Minibinder changes against a transcription elongation factor regulatory protein

The target, a transcription elongation factor regulatory protein from Pseudomonadota: MSVAFTKEESAETASETLLPDRPISSHPNLVTEAGLKALEAQLQQAREGYSAASTIEDVNERRRQAAGPMRDLRYFAERVRTAQLMPDPTSDETVAFGSTVTFSRDDGRVQTYRIVGEDEADPKLGSISYVSPVARVLMGKTIGDVVSVGDHELEIVAIS

The starting binder, 89 residues long: GRKLSKEEKEEVRKAIEEFKEKIEKVSKMTDEEAYKAGMEFIDIMEKYLGEELGDYLRSILKLFERLKLPIKMALEEILQTAKEALEKQ

The predicted pose of the binder on its target:
């Protein structure tokens, strides 16, 4: 359900006041408790941003300032609506959504990631999306299992 | 989308002006009345300016209703978007 009138065919002025929708992932929207709270906070920020922009008297400036908040409202409202809150994993023996997994690589490096939803994931901060290639091969595995990602092998050494 | 005739453009312009006047008086309307007025306007815009615009405008109105944001804000957004769509004709 795309907004066809917002395609690049629009006039320059129209493109400045309307932003294309952020794509919505087709994967199930699994979230941790923290992930859900972050989505709700992003939605609230978009609501506040849109409301603030709506007070601007000049219609061209109002439309320019509202464009980002409207795009975010539409994205985060849908993500909150479709969010499926997952329980914290109860086992330290099997990798599941929300697990923190430590694995050794075949070059000796050790990495630790928490498996989370798409919006919460930030590899620089130690989390990866449950749909990422690494998360997919780790899901359901146990300590000591060896899995392959590309031309590398990973051995699971800890799950929490 | 198809080009509108001169008569069709005038019909759209008239509908936009009438909707603008309703929005100026929206403080005297219930949320239900304002929602209905918005949907009726969207039906007219869809008739002349296309199904994709109609779907987009409805999504805005339904979004604001679901989030309990002021319906008046949604109507103003719908009005300005319709005006921009007409200008592209």
């Amino acid at each position: 359900m795309s907004v066809a009138f917002t395609k690049e065919e629009s006039a320059e002025t129209a493109s400045e006041t309307l932003l294309p929708d952020r794509p919505i992932s087709s994967h199930p929207n699994l979230v941790t408790e923290a992930g859900l709270k972050a989505l709700e906070a992003q939605l609230q920020q978009a609501r506040e941003g849109y409301s603030a922009a709506s007070t601007i008297e000049d219609v061209n400036e109002r439309r320019r300032q509202a464009a980002g908040p409207m795009r975010d409202l539409r994205y985060f409202a849908e993500r909150v609506r479709t969010a499926q809150l997952m329980p914290d994993p109860t086992s330290d023996e099997t990798v599941a959504f929300g697990s923190t997994v430590t694995f050794s690589r075949d070059d000796g490096r050790v990495q630790t990631y928490r498996i989370v939803g798409e919006d919460e994931a930030d590899p620089k901060l130690g989390s990866i999306s449950y749909v990422s290639p690494v998360a997919r091969v780790l899901m359901g595995k146990t300590i000591g299992d060896v899995v392959s990602v590309g031309d590398h092998e990973l051995e699971i050494v800890a799950i929490s | 989308g198809r080009k509108l005739s001169k008569e069709e453009k005038e019909e759209v312009r008239k509908a936009i002006e009438e909707f603008k006047e309703k929005i100026e008086k929206v403080s005297k309307m219930t949320d239900e009345e304002a929602y209905k007025a918005g949907m009726e306007f969207i039906d007219i815009m869809e008739k002349y300016l296309g199904e994709e615009l109609g779907d987009y405008l409805r999504s805005i109105l339904k979004l604001f209703e679901r989030l309990k944001l002021p319906i008046k804000m949604a109507l103003e957004e719908i009005l300005q978007t319709a005006k921009e769509a007409l200008e592209k004709q």

The site is a helical surface where the target's Leu43, Tyr50, Val59, Met70, Leu73 and Ala77 lie among Arg47, Arg63, Arg74 and Arg81. The binder's helix 3 faces the region around Leu73 and Arg74, its helix 4 runs from Tyr50 toward Arg63, and the loop between them meets Arg47. All structures and effects on binding here come from computation, not experiment. Each mutant is made from and compared with the baseline, the best design so far.

For binding to the target, methionine 73 to leucine with glutamine 80 to phenylalanine is predicted to be detrimental. Both sit in helix 4. Leu73 keeps the target's Tyr50 but trades Ser51 for Ser54, while Phe80 lies against Val59 and Arg63 as glutamine does. The binder's Glu77 and Thr81 lose their hydrogen bonds to Tyr50 and Arg63, which may explain the cost. The starting design remains the baseline.

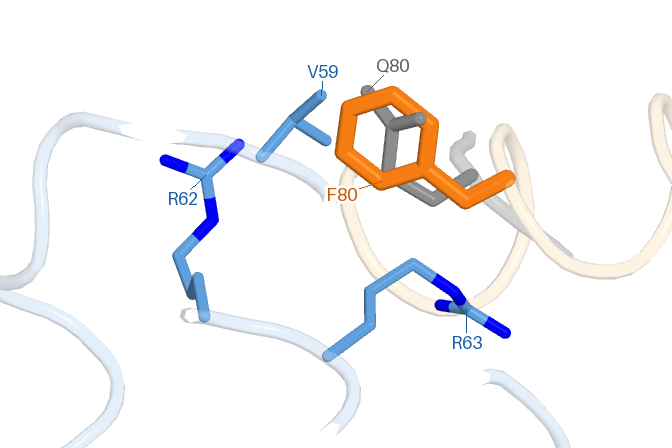
Glutamine 80 to phenylalanine near target Val59, Arg62 and Arg63, with the old side chain gray, the new one orange and target residues blue. Throughout, dashed lines are the polar contacts of just the one model drawn; the text counts only contacts that most of the models share.

Assuming the binder acquires glutamate 77 to histidine and glutamine 80 to tyrosine, the complex is expected to be more stable. His77 keeps the target's Met70 but gives up glutamate's bonds to Tyr50 and Arg63, and Tyr80 rests on Arg63, leaving Val59. The pose shifts, and the binder's Thr81 and Glu84 also lose their bonds to Arg63. In return, binder Ile60 reaches Met70 and Arg74, and binder Phe64 reaches the target's Leu73. Better packing of helix 3 seems to outweigh the polar losses. This mutant becomes the baseline.

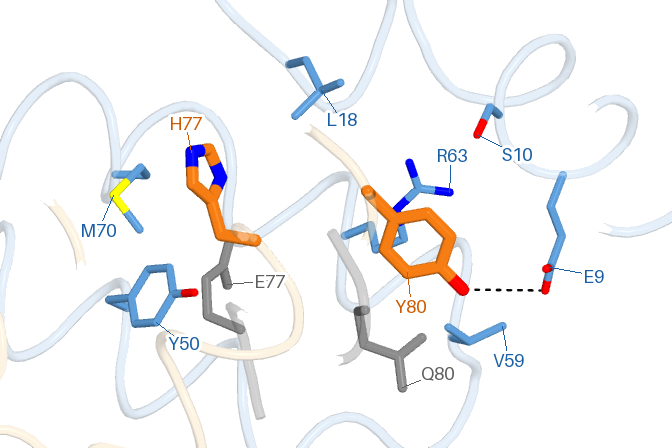
Glutamate 77 to histidine and glutamine 80 to tyrosine, with target Tyr50, Val59, Arg63 and Met70.

Introducing phenylalanine 64 to tyrosine and leucine 69 to phenylalanine sharply lowers the predicted affinity. In helix 3, Phe64 fits among the target's Tyr50, Met70 and Leu73, whereas Tyr64 only grazes Leu73. The loop residue keeps Arg47 but leaves Leu73 for Leu43 and Gln44, and the binder docks differently. A hydroxyl in a nonpolar patch or a bulky ring in the loop could each be responsible.

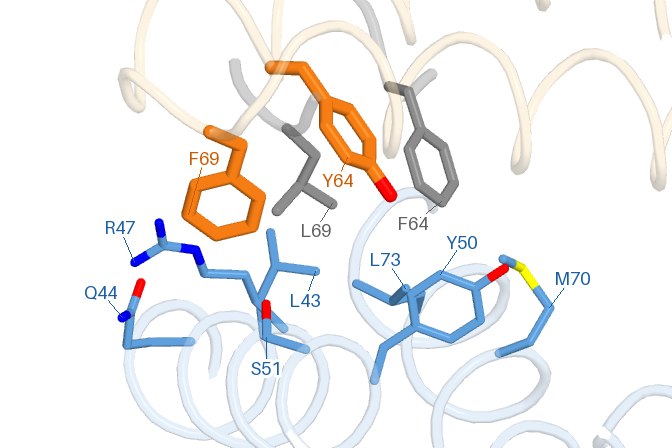
Phenylalanine 64 to tyrosine and leucine 69 to phenylalanine, with target Leu43, Arg47, Tyr50, Met70 and Leu73.

Leucine 69 to lysine with glutamate 87 to leucine is computed to be highly detrimental. The binder takes a different pose, in which Lys69 abandons the target's Arg47 and Leu73 and hydrogen bonds to the backbone of Leu85. In helix 4, Leu87 loses glutamate's hydrogen bond to the target's Ser10. A positive charge beside Arg47 is a plausible cause.

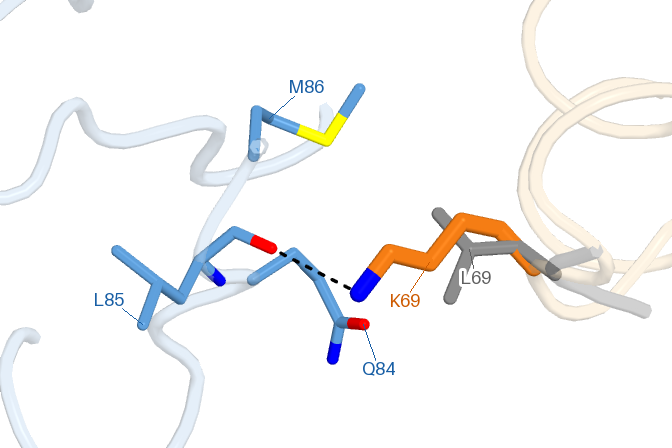
Leucine 69 to lysine near target Gln84, Leu85 and Met86, with the baseline overlaid on the mutant's pose.

With glutamate 17 to aspartate and alanine 74 to glutamate, the modelled complex is much less stable. Position 17, in helix 1, has no lasting target contact either way. In helix 4, Ala74 just brushes the target's Tyr50, while Glu74 forms a salt bridge with the target's Arg74 in a different pose. The larger, charged side chain probably does not fit the original arrangement.

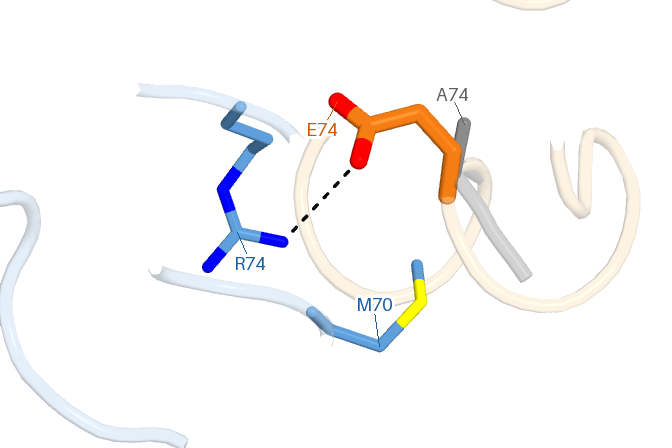
Alanine 74 to glutamate near target Met70 and Arg74, with the baseline overlaid on the mutant's pose.

Introducing tyrosine 56 to leucine and leucine 67 to aspartate greatly lowers the predicted affinity, and the mutant cannot be placed reliably. In the baseline these helix 3 residues hold separate patches: Tyr56 lies on the target's Arg74, and Leu67 covers Leu43 and Ala77 while its backbone hydrogen bonds to Arg47. Leucine lacks a flat ring for the arginine, and aspartate may be too short and polar for the nonpolar patch.

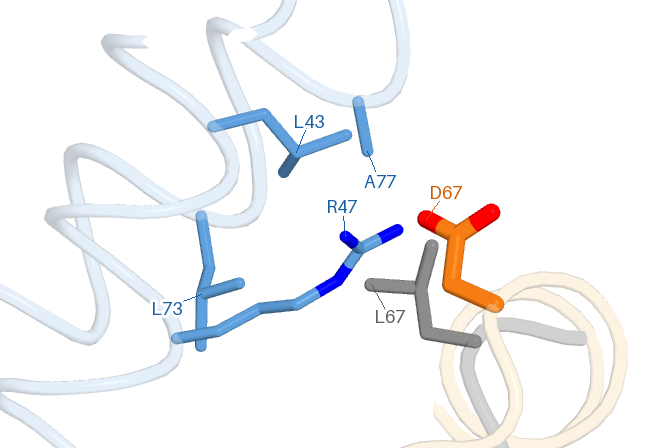
Leucine 67 to aspartate, with target Leu43, Arg47, Leu73 and Ala77.

For binding, lysine 83 to arginine with glutamate 84 to arginine, both in helix 4, is predicted to be neutral. Arg83 loses lysine's salt bridge to the target's Glu9 and approaches the like-charged Arg63, while Arg84 touches Leu18 as glutamate does. The binder's Tyr80 gains a hydrogen bond to Thr17 and packing on Thr17 and Leu18, perhaps compensating. The baseline is unchanged.

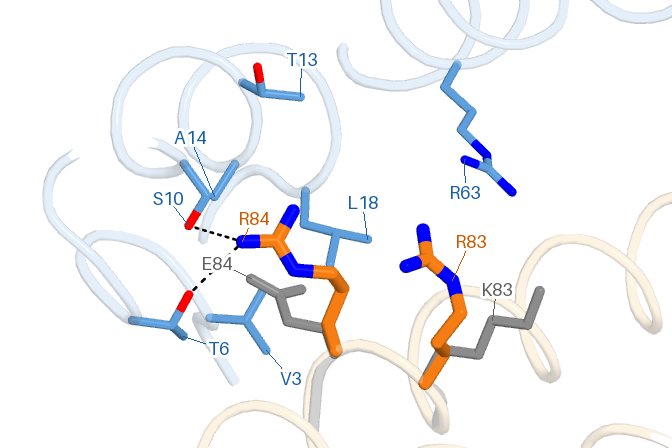
Lysine 83 to arginine and glutamate 84 to arginine near target Ser10, Leu18 and Arg63, with the baseline overlaid on the mutant's pose.

Assuming the binder acquires isoleucine 60 to glutamine and glutamate 76 to methionine, the complex is expected to be far less stable. No dependable pose emerges. Glutamine puts a polar group where Ile60 meets the target's Met70 and Arg74, and methionine cannot make the salt bridge from helix 4 to Arg62. Either loss could matter.

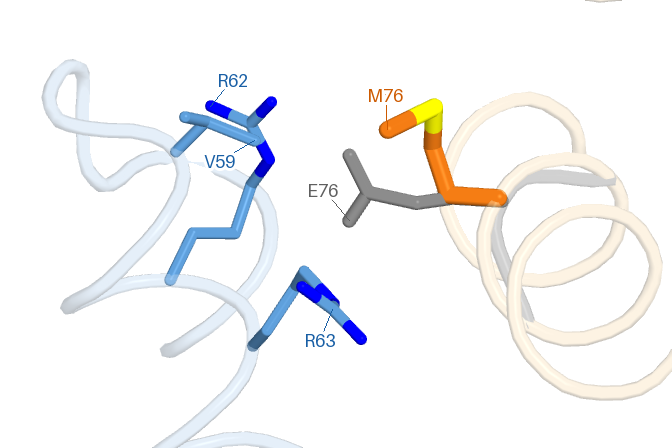
Glutamate 76 to methionine near target Val59, Arg62 and Arg63, with the mutant overlaid on the baseline's pose.

Introducing phenylalanine 64 to methionine and glutamate 87 to tyrosine keeps the predicted affinity about level. Met64 retains the target's Tyr50 and Met70 but not Leu73, and Tyr87 lets go of Ser10. The binder's Leu69 and Pro70 gain contact with Tyr50, while its Ile60, Leu67 and Met73 each give up some contact. Another nonpolar side chain evidently serves at 64, and the Ser10 bond looks dispensable. Neither change is kept.

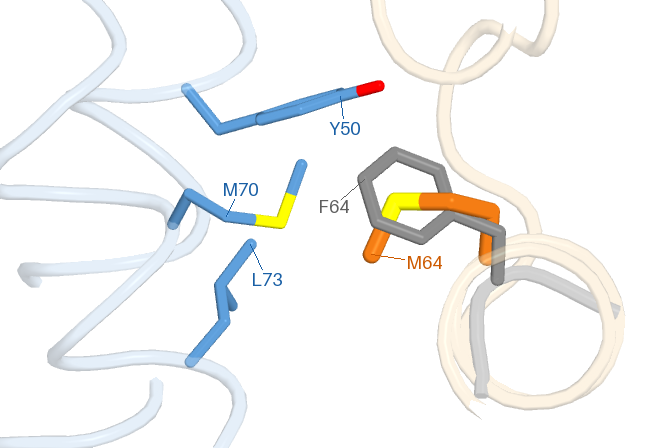
Phenylalanine 64 to methionine, with target Tyr50, Met70 and Leu73.

Leucine 67 to phenylalanine with tyrosine 80 to tryptophan is computed to be strongly detrimental, and the docking becomes uncertain. Both changes add bulk, one where Leu67 meets the target's Leu43 and Ala77, the other where Tyr80 meets Arg63. Crowding is a reasonable guess, but there is no reliable structure to confirm it.

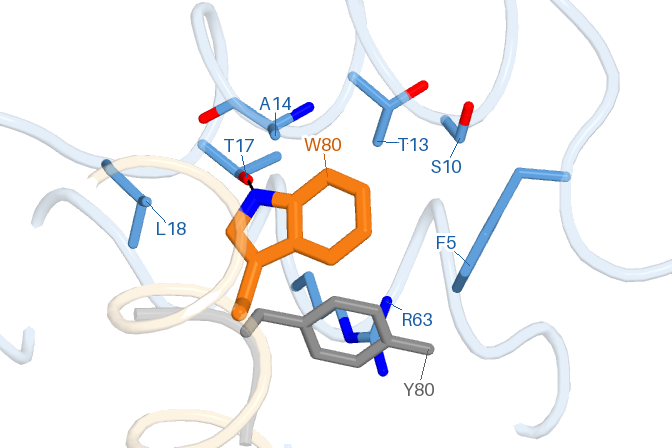
Tyrosine 80 to tryptophan, with target Phe5, Thr17, Leu18 and Arg63.

Given tyrosine 56 to glutamate and methionine 73 to serine, the modelled complex is much less stable. Glu56 hardly reaches the target's Arg74 despite its opposite charge. Ser73 still touches Tyr50 but loses methionine's backbone hydrogen bond to it and the contact with Ser51. The binder's His77 gains a hydrogen bond to Tyr50, yet Ile60 leaves Arg74, and Phe64 and Leu69 leave the target's Leu73. The smaller side chains appear to loosen the packing broadly.

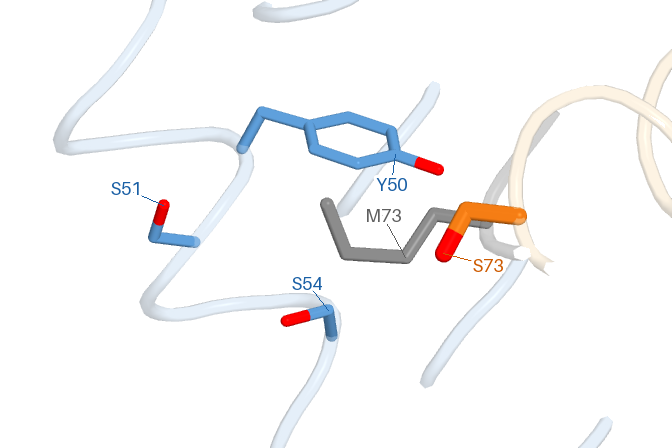
Methionine 73 to serine, with target Tyr50, Ser51 and Ser54.

Introducing leucine 69 to methionine and glutamate 84 to aspartate raises the predicted affinity. Met69 keeps the target's Arg47 and Leu73 and adds Tyr50, a reach that suits a flexible, unbranched side chain. As the pose shifts, Asp84 exchanges glutamate's contact with Leu18 for a salt bridge to Arg63. Both changes plausibly help, though their shares are unknown. This mutant is the new baseline.

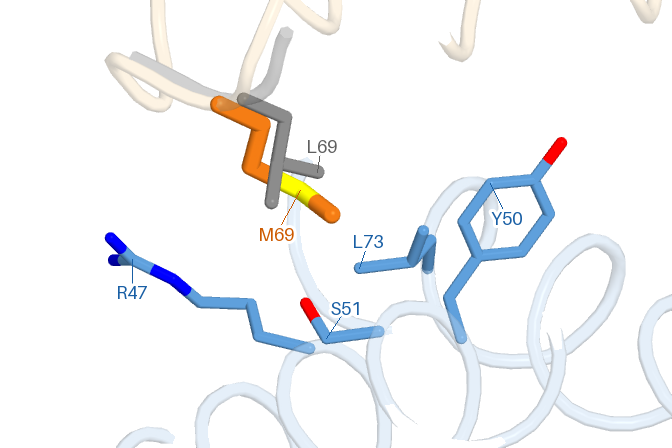
Leucine 69 to methionine, with target Arg47, Tyr50, Ser51 and Leu73.

For binding, glycine 1 to serine with glutamate 21 to lysine is predicted to be neutral. Neither the binder's N-terminus nor this helix 1 position has a persistent target contact before or after, which probably explains why even a charge reversal matters little. The baseline stands.

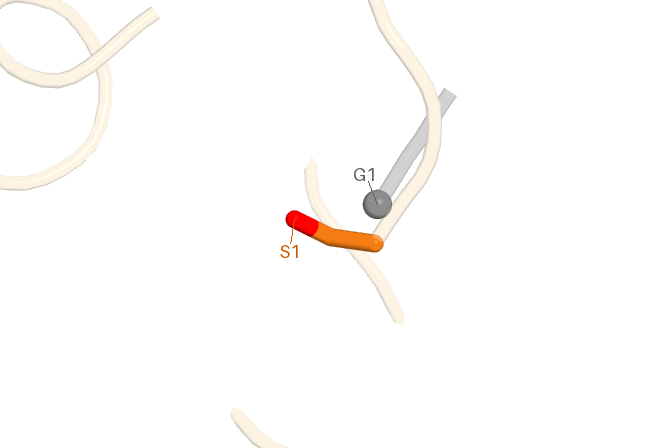
Glycine 1 to serine, with no target residue near enough to draw.

Assuming the binder acquires tyrosine 35 to phenylalanine and isoleucine 60 to valine, the complex is expected to be about as stable as before. Position 35, in helix 2, stays out of the interface. Val60 loses the target's Arg74 but keeps Met70, suggesting that a compact nonpolar contact there is enough. The changes are not carried forward.

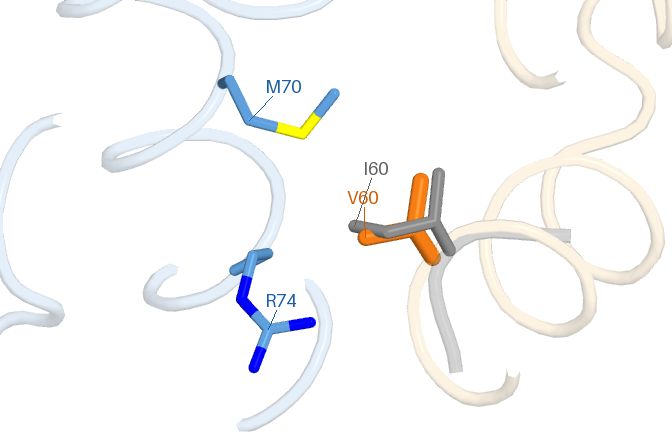
Isoleucine 60 to valine, with target Met70 and Arg74.

Introducing leucine 53 to glutamate and tyrosine 56 to arginine lowers the predicted affinity. In the baseline both helix 3 residues touch the target's Phe5, and Tyr56 also lies on Arg74. Both lose Phe5, and Arg56 only skims Arg74. The pose shifts, bringing binder Asp84 to Leu18 but taking Ile60 off Met70 and Arg74, and Tyr80 off Val59. Charged groups seem poor substitutes for this packing.

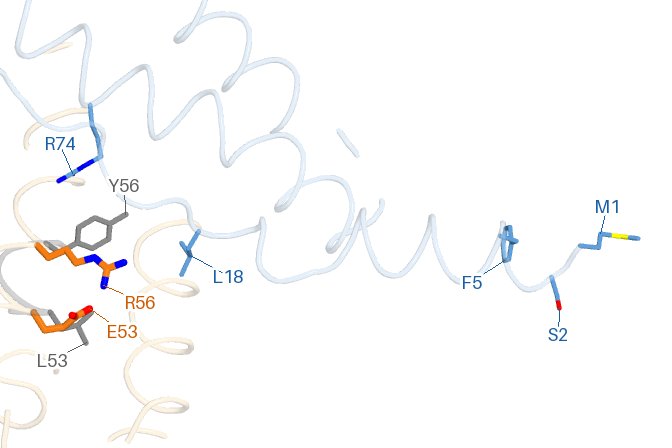
Leucine 53 to glutamate and tyrosine 56 to arginine, with target Phe5, Leu18 and Arg74.

Isoleucine 60 to methionine with methionine 73 to isoleucine is computed to be highly detrimental. Locally little differs: Met60 keeps the target's Met70 and Arg74, and Ile73 keeps Tyr50 and Ser51, losing Ser54. However, the binder's Tyr56, Ser59 and Leu63 all come away from Arg74. That loss likely outweighs new contacts from binder Leu67, His77 and Tyr80 to target Leu73, Tyr50 and Arg62, respectively.

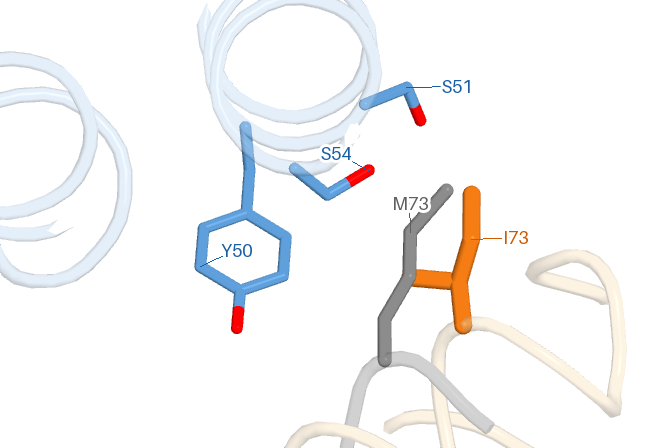
Methionine 73 to isoleucine, with target Tyr50, Ser51 and Ser54.

With leucine 67 to glutamate and methionine 73 to histidine, the modelled complex is about as stable as before. Glu67 still covers the target's Leu43 and Ala77, and a salt bridge to Arg47 replaces the backbone hydrogen bond. Its extra methylene may let it do what aspartate could not. His73 retains only Ser54, losing Tyr50 and Ser51, so a gain and a loss may be cancelling. The baseline stays.

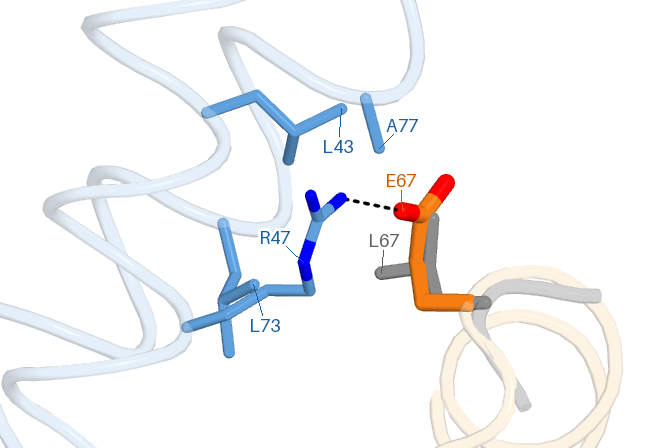
Leucine 67 to glutamate, with target Leu43, Arg47, Leu73 and Ala77.

The best design carries leucine 69 to methionine, glutamate 77 to histidine, glutamine 80 to tyrosine and glutamate 84 to aspartate. It is predicted to bind far better than the start, with a confidently modelled interface.

Its sequence: GRKLSKEEKEEVRKAIEEFKEKIEKVSKMTDEEAYKAGMEFIDIMEKYLGEELGDYLRSILKLFERLKMPIKMALEHILYTAKDALEKQ

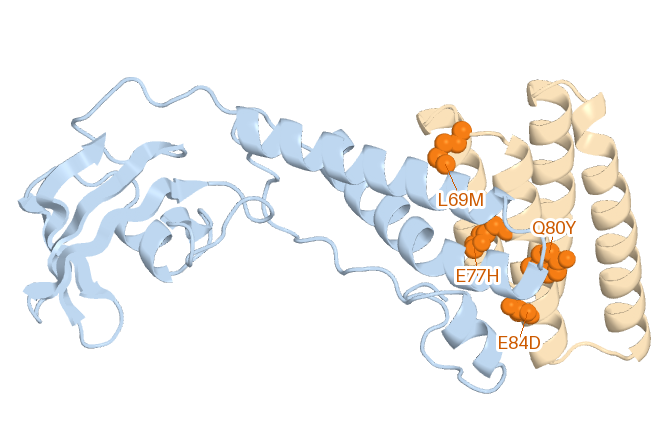
The final complex, with the target pale blue, the binder pale orange and side chains that differ from the start as orange spheres.

Because the changes come in pairs, preferences at single positions are inferences. The predictions favor a closely fitted, mostly nonpolar helix 3. Binder Leu53 and Tyr56 cover the target's Phe5, and Tyr56, Ser59 and Leu63 hold Arg74. Position 60 suits isoleucine or valine against Met70, position 64 phenylalanine or methionine against Tyr50 and Met70, and position 67 leucine, or possibly glutamate, over Leu43 and Ala77.

In the binder's loop and helix 4, they favor methionines at 69 and 73 against Tyr50, with histidine tolerated at 73, and a small residue at 74. His77 on Met70 and Tyr80 on Arg63 do well together, while acidic residues at 76 and 84 pair with the target's Arg62 and Arg63. The predictions argue against replacing Tyr56, adding bulky rings at 67 or 69, putting lysine at 69, or gaining a polar bond at the expense of packing around the target's Met70, Leu73 and Arg74.